# Mutating a minibinder against a bacterial IS5 family transposase

The target was a bacterial IS5 family transposase, with the sequence: MNRKSYPTDLNNAEWEFLEPYFIVSYAKGGRPPKYSKRELINAVLYILRTGCQWRCLPHDFPNWKTVYYQFTRWKKQNLFEHINHELITFIRTGIGKDQPSVGIIDSQSVKKVEVRGIGGYDPVKKINGRKRHILVDNNGFLLKCYIGPANENDRTGAIKLFANTAVNIKRVYADMGYTAHRLRDYILNNYQIELDVIKRPRKYYYALPDAPPLYMESGFKLLPKRWIVERTFVWLGRSRRLSKEYEGSIEVSQSLVYLAMCKLMCRRLAK

The starting minibinder was: MLAYFVALLSDNSPEGKEFREELERVKKESGGKLNIKELRKLMRKAKDIIKKKGQEKYLEEYMKTKLKKYRKRR

Backbone model:
Amino acid sequence: MNRKSYPTDLNNAEWEFLEPYFIVSYAKGGRPPKYSKRELINAVLYILRTGCQWRCLPHDFPNWKTVYYQFTRWKKQNLFEHINHELITFIRTGIGKDQPSVGIIDSQSVKKVEVRGIGGYDPVKKINGRKRHILVDNNGFLLKCYIGPANENDRTGAIKLFANTAVNIKRVYADMGYTAHRLRDYILNNYQIELDVIKRPRKYYYALPDAPPLYMESGFKLLPKRWIVERTFVWLGRSRRLSKEYEGSIEVSQSLVYLAMCKLMCRRLAK
Amino acid sequence: MLAYFVALLSDNSPEGKEFREELERVKKESGGKLNIKELRKLMRKAKDIIKKKGQEKYLEEYMKTKLKKYRKRR
């Protein structure tokens, strides 16, 4: 493409990593596509980072309808979830860490714009929209994402998050909002995963008037797991398209979440 | 190049087994961790293995198989 590059574009190293995932079957005797897959994914990355509407895609990218339809095809293939998994596999192989045995689960309520699609009201956060449930590894990389209505409680969302999960972890850490016999039994019996609900201790705690203060240590080992998943939500928030739920389809939104994580990991590997 | 590396991690062919043995040797020599330079070298080797065998269609089939797995999840 002869256009000026955008900061959101894949650089040559990033594209070299990802190219095989996008080069599919034009060699099957069909004519070459009108637009390179690199340019189509660059357009999606632009929308993801800037938050611009699909129809407002700058005219120096391929036509927005072509970009959206190609993205829809990638979504149907679960391509970005697959690439995300492969990036995690590669990173863990390279840094010498054994298979992750630990996951961290949390959710985030996200306001939905006025678009048709699944939504609900979260009365605690006072947010009308959706809830993003995520399972991350000890590096904060996304293992699984489930987006549901904001009125679905965290425990029900967690069960759906684990449904058909293929992650190789033994223990999941979660905050007190995930205390539920049904959730614990579900992931133990179906996936042999232990649920560990972690209390967030206060720094100071007085049990009796004349007793010395009980220092409720939120020691670095206990806090790093909570901080890890909060950091992942911060990473996702760097993509303006993910600052709210703009998508009519939950599947499109989940696909964009995985793409954001793919770009993050790919950028780090290319440095 | 990422797909070449990951495909060989699970490839049961003699070439896949040889690649994994070399990966383990390089990890041991580096104290159990691989730096970015070593990783890129191994990715290039994985790409060369698959290209030398004329197996770009093999990698395409690997990708189709993996994407099928995600589509069948419920």
């Amino acid at each position: 493409m002869n256009r000026k590059s955008y900061p959101t574009d894949l650089n040559n190293a990033e594209w070299e990593f990802l190219e095989p995932y996008f080069i599919v079957s034009y060699a099957k005797g069909g004519r070459p596509p009108k637009y390179s897959k690199r340019e189509l994914i660059n357009a999606v990355l632009y929308i993801l980072r800037t938050g611009c509407q699909w129809r407002c895609l700058p005219h120096d990218f391929p036509n927005w309808k072509t970009v959206y339809y190609q993205f829809t095809r990638w979504k149907k293939q679960n391509l970005f979830e697959h690439i995300n998994h492969e990036l995690i596999t590669f990173i863990r192989t390279g840094i010498g860490k054994d298979q992750p045995s630990v996951g961290i689960i949390d959710s985030q309520s996200v306001k939905k714009v006025e678009v048709r699609g699944i939504g609900g009201y979260d009365p605690v956060k006072k947010i009308n929209g959706r809830k993003r449930h995520i399972l991350v590894d000890n590096n904060g990389f996304l293992l699984k994402c489930y987006i549901g209505p904001a009125n679905e409680n965290d425990r029900t969302g967690a069960i759906k998050l684990f449904a058909n999960t293929a992650v190789n972890i033994k223990r999941v850490y979660a905050d007190m909002g995930y205390t539920a016999h049904r959730l614990r039994d579900y992931i133990l019996n179906n996936y042999q995963i232990e649920l560990d609900v972690i209390k967030r201790p206060r720094k100071y705690y007085y049990a009796l008037p004349d007793a010395p203060p009980l220092y409720m240590e939120s020691g670095f080992k206990l806090l790093p797991k909570r901080w890890i998943v909060e950091r992942t939500f911060v990473w996702l928030g760097r993509s303006r398209r993910l600052s709210k739920e703009y998508e009519g389809s939950i599947e499109v939104s989940q696909s964009l979440v995985y793409l954001a994580m793919c770009k993050l990991m790919c950028r780090r590997l290319a440095k | 190049m990422l797909a070449y590396f990951v495909a060989l991690l699970s490839d049961n062919s003699p070439e896949g087994k040889e690649f994994r043995e070399e990966l383990e040797r390089v990890k041991k020599e580096s104290g159990g961790k691989l730096n970015i330079k070593e990783l890129r070298k191994l990715m290039r080797k994985a790409k060369d293995i698959i290209k030398k065998k004329g197996q770009e269609k093999y990698l395409e089939e690997y990708m189709k198989t993996k994407l099928k797995k995600y589509r069948k999840r419920r």

All structures and binding changes described here were predicted by computation, and none was observed in an experiment.

1. R74V, at the binder's C-terminus, was predicted to leave binding about the same, so the starting design remained the running best. The backbone of R74 had formed a hydrogen bond with target N164, whereas valine found no lasting partner. That terminal bond was apparently dispensable.

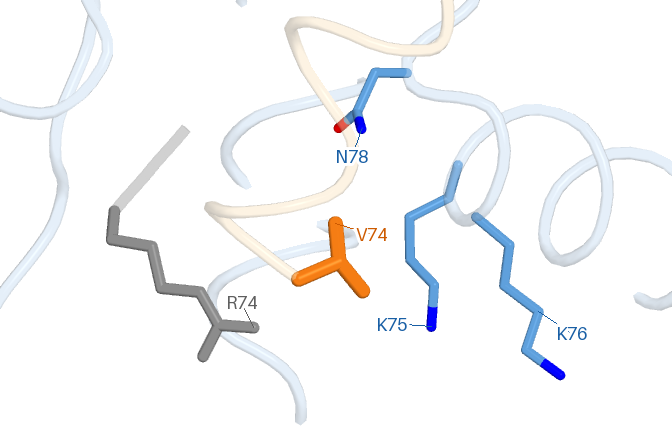
R74V is shown near target K75, K76 and N78, with the old binder overlaid on the new pose, the old side chain gray, the new one orange and target residues blue. Here and below, any dashes link polar atoms that lie close in one sampled model; some don't hold up in repeat predictions, and the text doesn't count them.

2. A3M, in helix 1, was predicted to boost binding and became the running best. Like alanine, methionine lay against target P20 and Y21, although a backbone hydrogen bond to Y21 was absent in this candidate. The longer, flexible side chain probably covered those rings more fully.

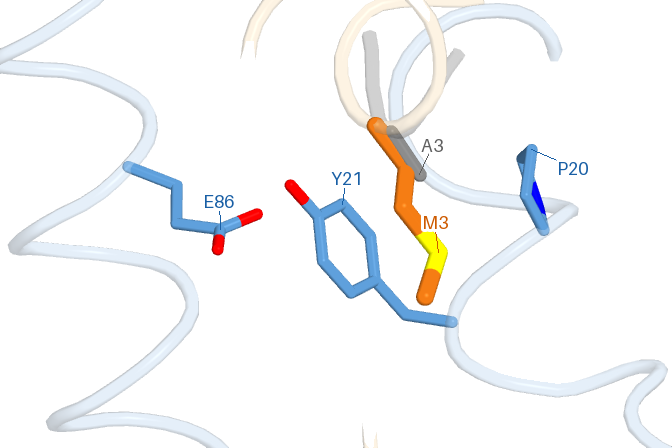
A3M is shown with target P20, Y21 and E86.

3. E56L, in helix 4, made little difference in the calculation and was not kept. Glutamate had grazed target K28, and leucine only brushed target I23 and V24. The salt bridge between binder E60 and target K28 also disappeared, suggesting that this edge of the interface contributed little.

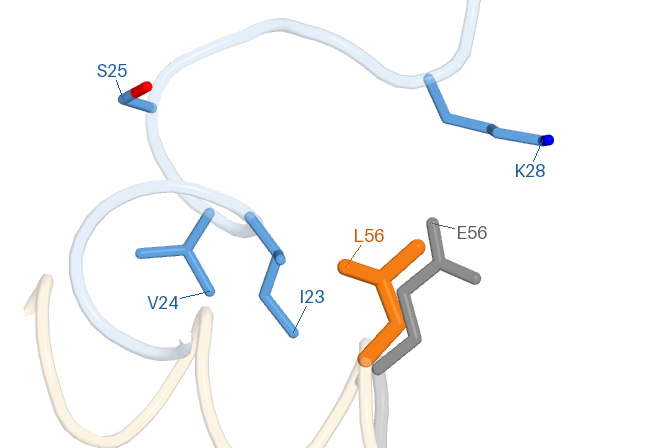
E56L is shown with target I23, V24, S25 and K28.

4. M3G was expected to hurt binding severely and was discarded. Methionine had rested on target P20 and Y21, but with glycine the binder could not be placed reliably. Removing the side chain probably both sacrificed that packing and loosened the start of helix 1.

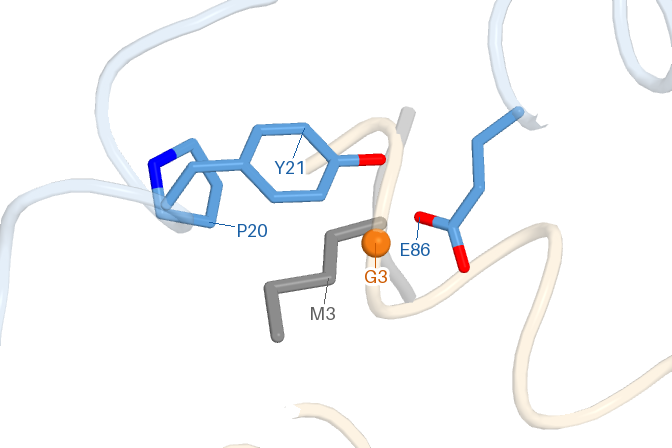
M3G is shown with target P20, Y21 and E86.

5. L67D, in helix 4, was disfavored by the calculation and dropped. Leucine had leaned on target Q77 and H82, while aspartate held no stable contact. Nearby, binder M63 lost target Y21 and binder Y70 lost target N78. A short, charged side chain seemed unable to supply the packing that seated this helix.

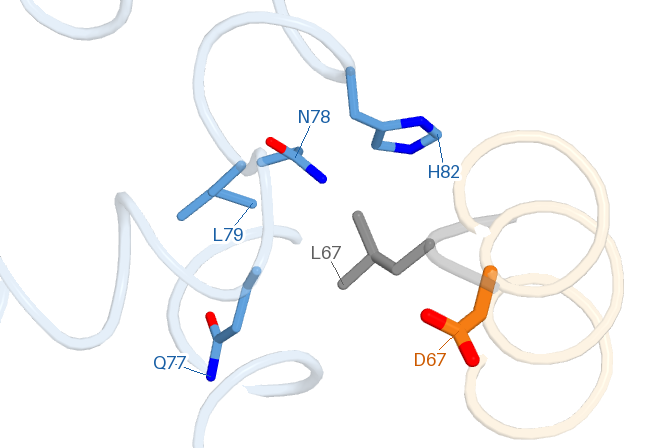
L67D is shown with target Q77, N78, L79 and H82.

6. L39M in helix 3 and K66W in helix 4 were together expected to help binding, and both entered the running best. Residue 39 stayed against target F90 while exchanging target I95 for G94. Where lysine had met target H82, tryptophan spread across Q77, N78 and L79 as well. Its broad ring offered a plausible explanation, but neither mutation was tested alone.

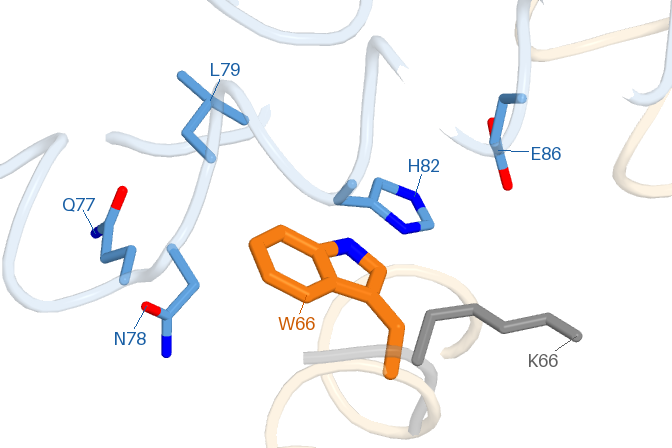
K66W is shown with target Q77, N78, L79, H82 and E86.

7. L2G with L67E was predicted to diminish binding, and neither was retained. In helix 1, L2 had nestled among target Y21, E86, L87 and F90, with a hydrogen bond joining its backbone to that of target F17. Glycine merely skimmed F17 and F90. Glutamate at binder position 67 lost leucine's contact with target Q77, as aspartate had. Either loss of nonpolar packing could have contributed.

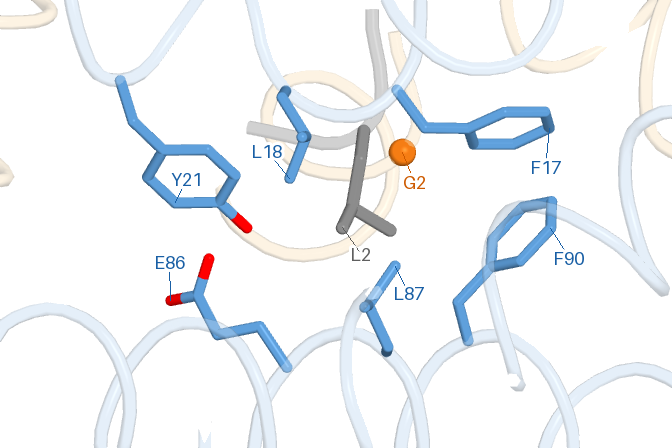
L2G is shown with target F17, L18, Y21, E86, L87 and F90.

8. Y62K, in helix 4, was expected to hurt binding and was set aside. Tyrosine had both pressed against target E86 and formed a hydrogen bond with it. Lysine made no persistent contact despite its complementary charge, suggesting that the rigid ring positioned a hydrogen bond donor where a flexible chain did not.

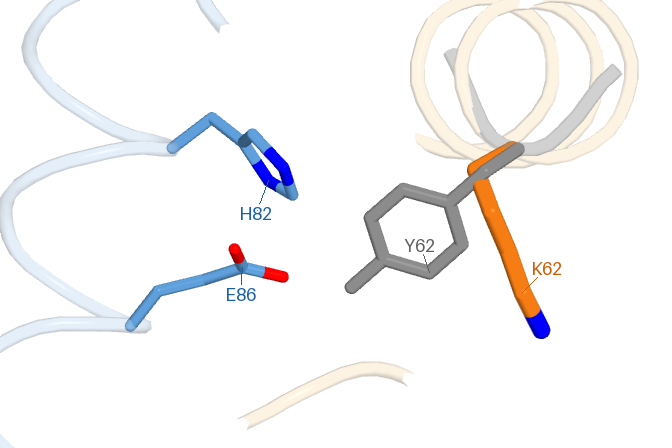
Y62K is shown with target H82 and E86.

9. Y4Q in helix 1 and L23K in helix 2 were together predicted to be roughly neutral, leaving the running best unchanged. Glutamine kept only a trace of tyrosine's contact with target P20. Lysine lay against target T93 as leucine had, perhaps using the nonpolar stretch of its side chain. Neither original residue appeared essential.

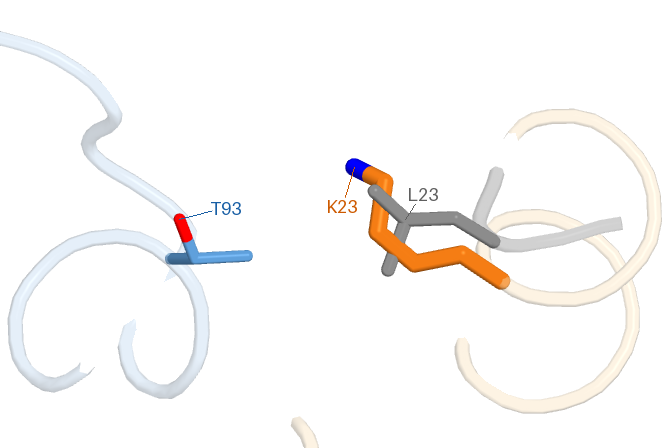
L23K is shown with target T93.

10. Y70F, in helix 4, was neither favored nor disfavored by the calculation and was not adopted. Tyrosine had touched target N78, E81 and H82, while phenylalanine retained only E81. The hydroxyl group and the wider footprint seemed to add little.

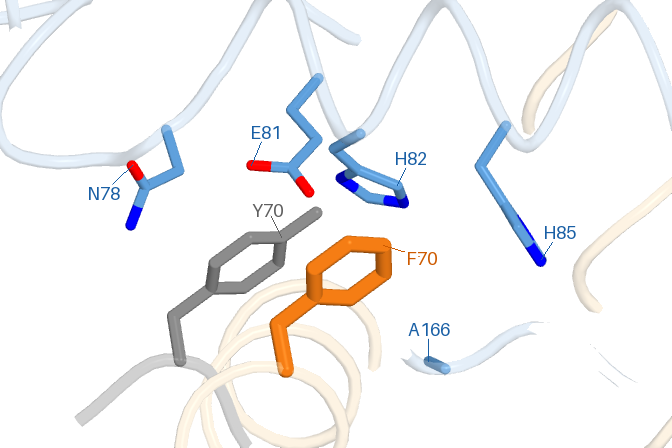
Y70F is shown with target N78, E81, H82, H85 and A166.

11. L34R in a loop and M43H in helix 3 were together predicted to diminish binding sharply and were rejected. Arginine lost the main-chain hydrogen bond between L34 and target G94. Histidine kept methionine's partners, target F17 and F90, and added E16, but the binder shifted, and its M1 and L2 lost their backbone hydrogen bonds to target E16 and F17. New contacts, including a salt bridge from binder R44 to target E16, did not compensate. The altered loop, a more polar residue on the aromatic patch, or both may have been responsible.

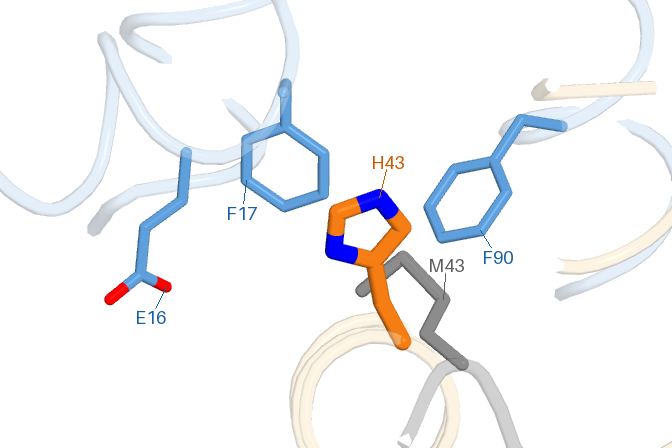
M43H is shown with target E16, F17 and F90.

12. M3P with V6F, both in helix 1, was strongly disfavored by the calculation and was not carried forward. Proline still met target P20 and Y21, and phenylalanine added target T89 and F90 to valine's contact with E86, although binder F5 lost target T93. These contacts did not explain so large a penalty. Proline might have strained the backbone, or the bulky ring might have crowded the interface.

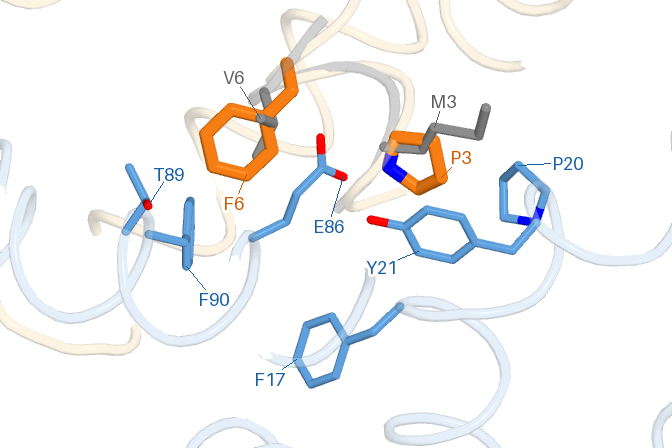
M3P and V6F are shown with target F17, P20, Y21, E86, T89 and F90.

13. I36L in helix 3 with R73I in helix 4 was expected neither to help nor to hurt, so the running best stood. Leucine settled against target L269, which isoleucine had scarcely reached. At binder position 73, hydrogen bonds and packing with target N164 gave way to nonpolar contact with target A166. The effects may have been small or may have cancelled.

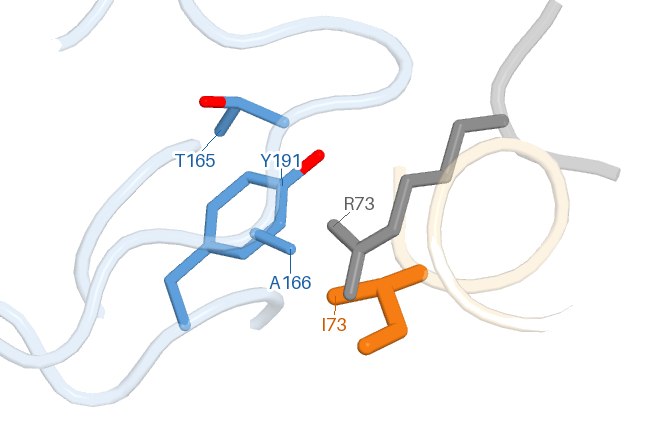
R73I is shown near target T165, A166 and Y191, with the old binder overlaid on the new pose.

14. L34K was predicted to diminish binding and was discarded. The loop lost its backbone hydrogen bond to target G94, and neighboring binder K33 parted from target I95. Because that bond also vanished in the candidate containing L34R, leucine probably helped shape the loop in a way that long, positively charged side chains did not.

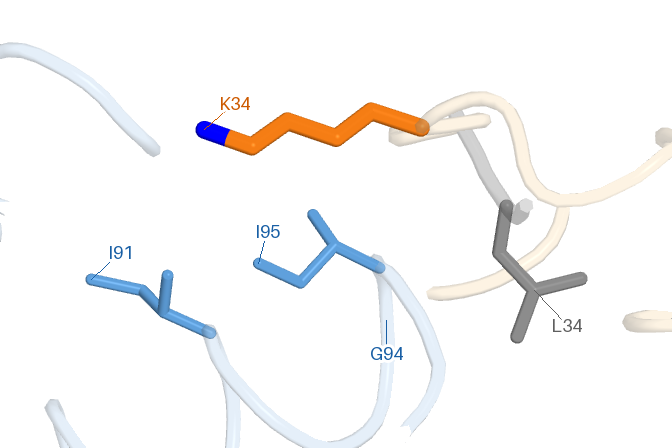
L34K is shown near target I91, G94 and I95, with the old binder overlaid on the new pose.

15. L2W was expected to hurt binding greatly and was rejected. Leucine had fitted among target Y21, E86, L87 and F90, but tryptophan yielded no dependable arrangement of the complex. Taken with the candidate containing L2G, this suggested a pocket of limited size, left empty by glycine and overfilled by tryptophan.

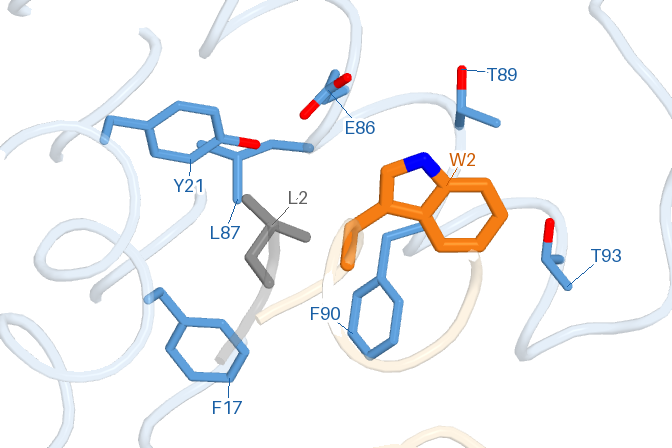
L2W is shown with target F17, Y21, E86, L87, T89, F90 and T93.

16. R73V left predicted binding essentially unchanged and was not kept. Valine still touched target N164 but lacked arginine's hydrogen bonds to it. As with the candidate containing R73I, those bonds seemed to be worth little, perhaps because water competes well at the rim of an interface.

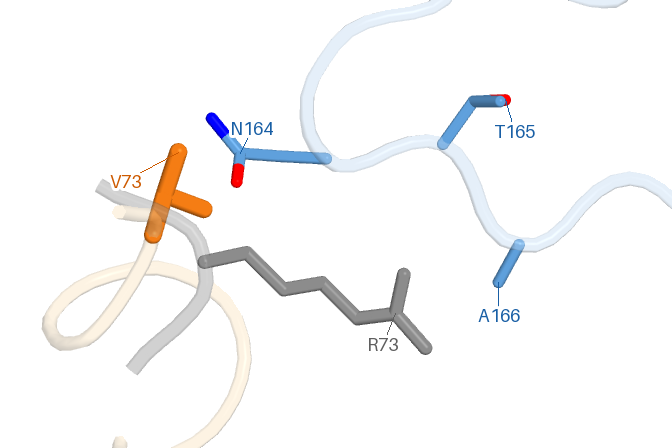
R73V is shown with target N164, T165 and A166.

17. S10K, in helix 1, was favored by the calculation and became the running best. Serine had made no lasting contact, whereas lysine reached target E86 and formed a salt bridge. Binder I36 also gained contact with target F90. Unlike Y62K, this mutation offered E86 a positive charge while preserving its tyrosine partner, which probably explained the different outcome.

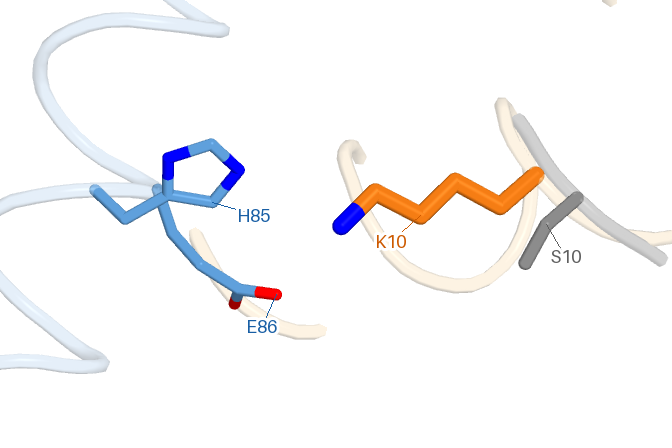
S10K is shown with target H85 and E86.

Candidate 17 was the best overall. It carried A3M, S10K, L39M and K66W and was strongly favored over the starting design, with a confidently predicted interface.

Its sequence was: MLMYFVALLKDNSPEGKEFREELERVKKESGGKLNIKEMRKLMRKAKDIIKKKGQEKYLEEYMKTWLKKYRKRR

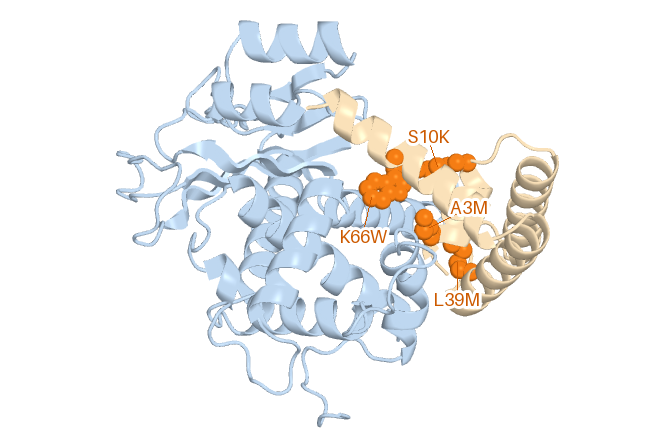
The final complex is shown with the target pale blue, the binder pale orange and the side chains changed by A3M, S10K, L39M and K66W as orange spheres.

The predictions favored a binder that covered the nonpolar surface around target F17, P20, Y21, L87 and F90 with medium-sized hydrophobic side chains, especially leucine at binder position 2 and methionine at 3. Methionines at 39 and 43 adjoined this patch, although their separate contributions were not established. Backbone hydrogen bonds appeared to secure it, running from binder M1 and L2 to target E16 and F17, and from binder L34 to target G94. Target E86 was best served by tyrosine at binder position 62 together with lysine at 10. Along target Q77 to H82, the calculation preferred leucine at binder position 67 and, in combination with L39M, tryptophan at 66.

Binder positions 4, 23, 36, 56, 70, 73 and 74 tolerated the replacements tried. The predictions argued against tryptophan at 2, glycine at 3, lysine at 34 or 62 and aspartate at 67, and against the pairs L2G with L67E, L34R with M43H, and M3P with V6F. Overall, they favored snug nonpolar packing and intact backbone bonds around the aromatic patch, with charge added where it reached a partner without displacing an existing contact.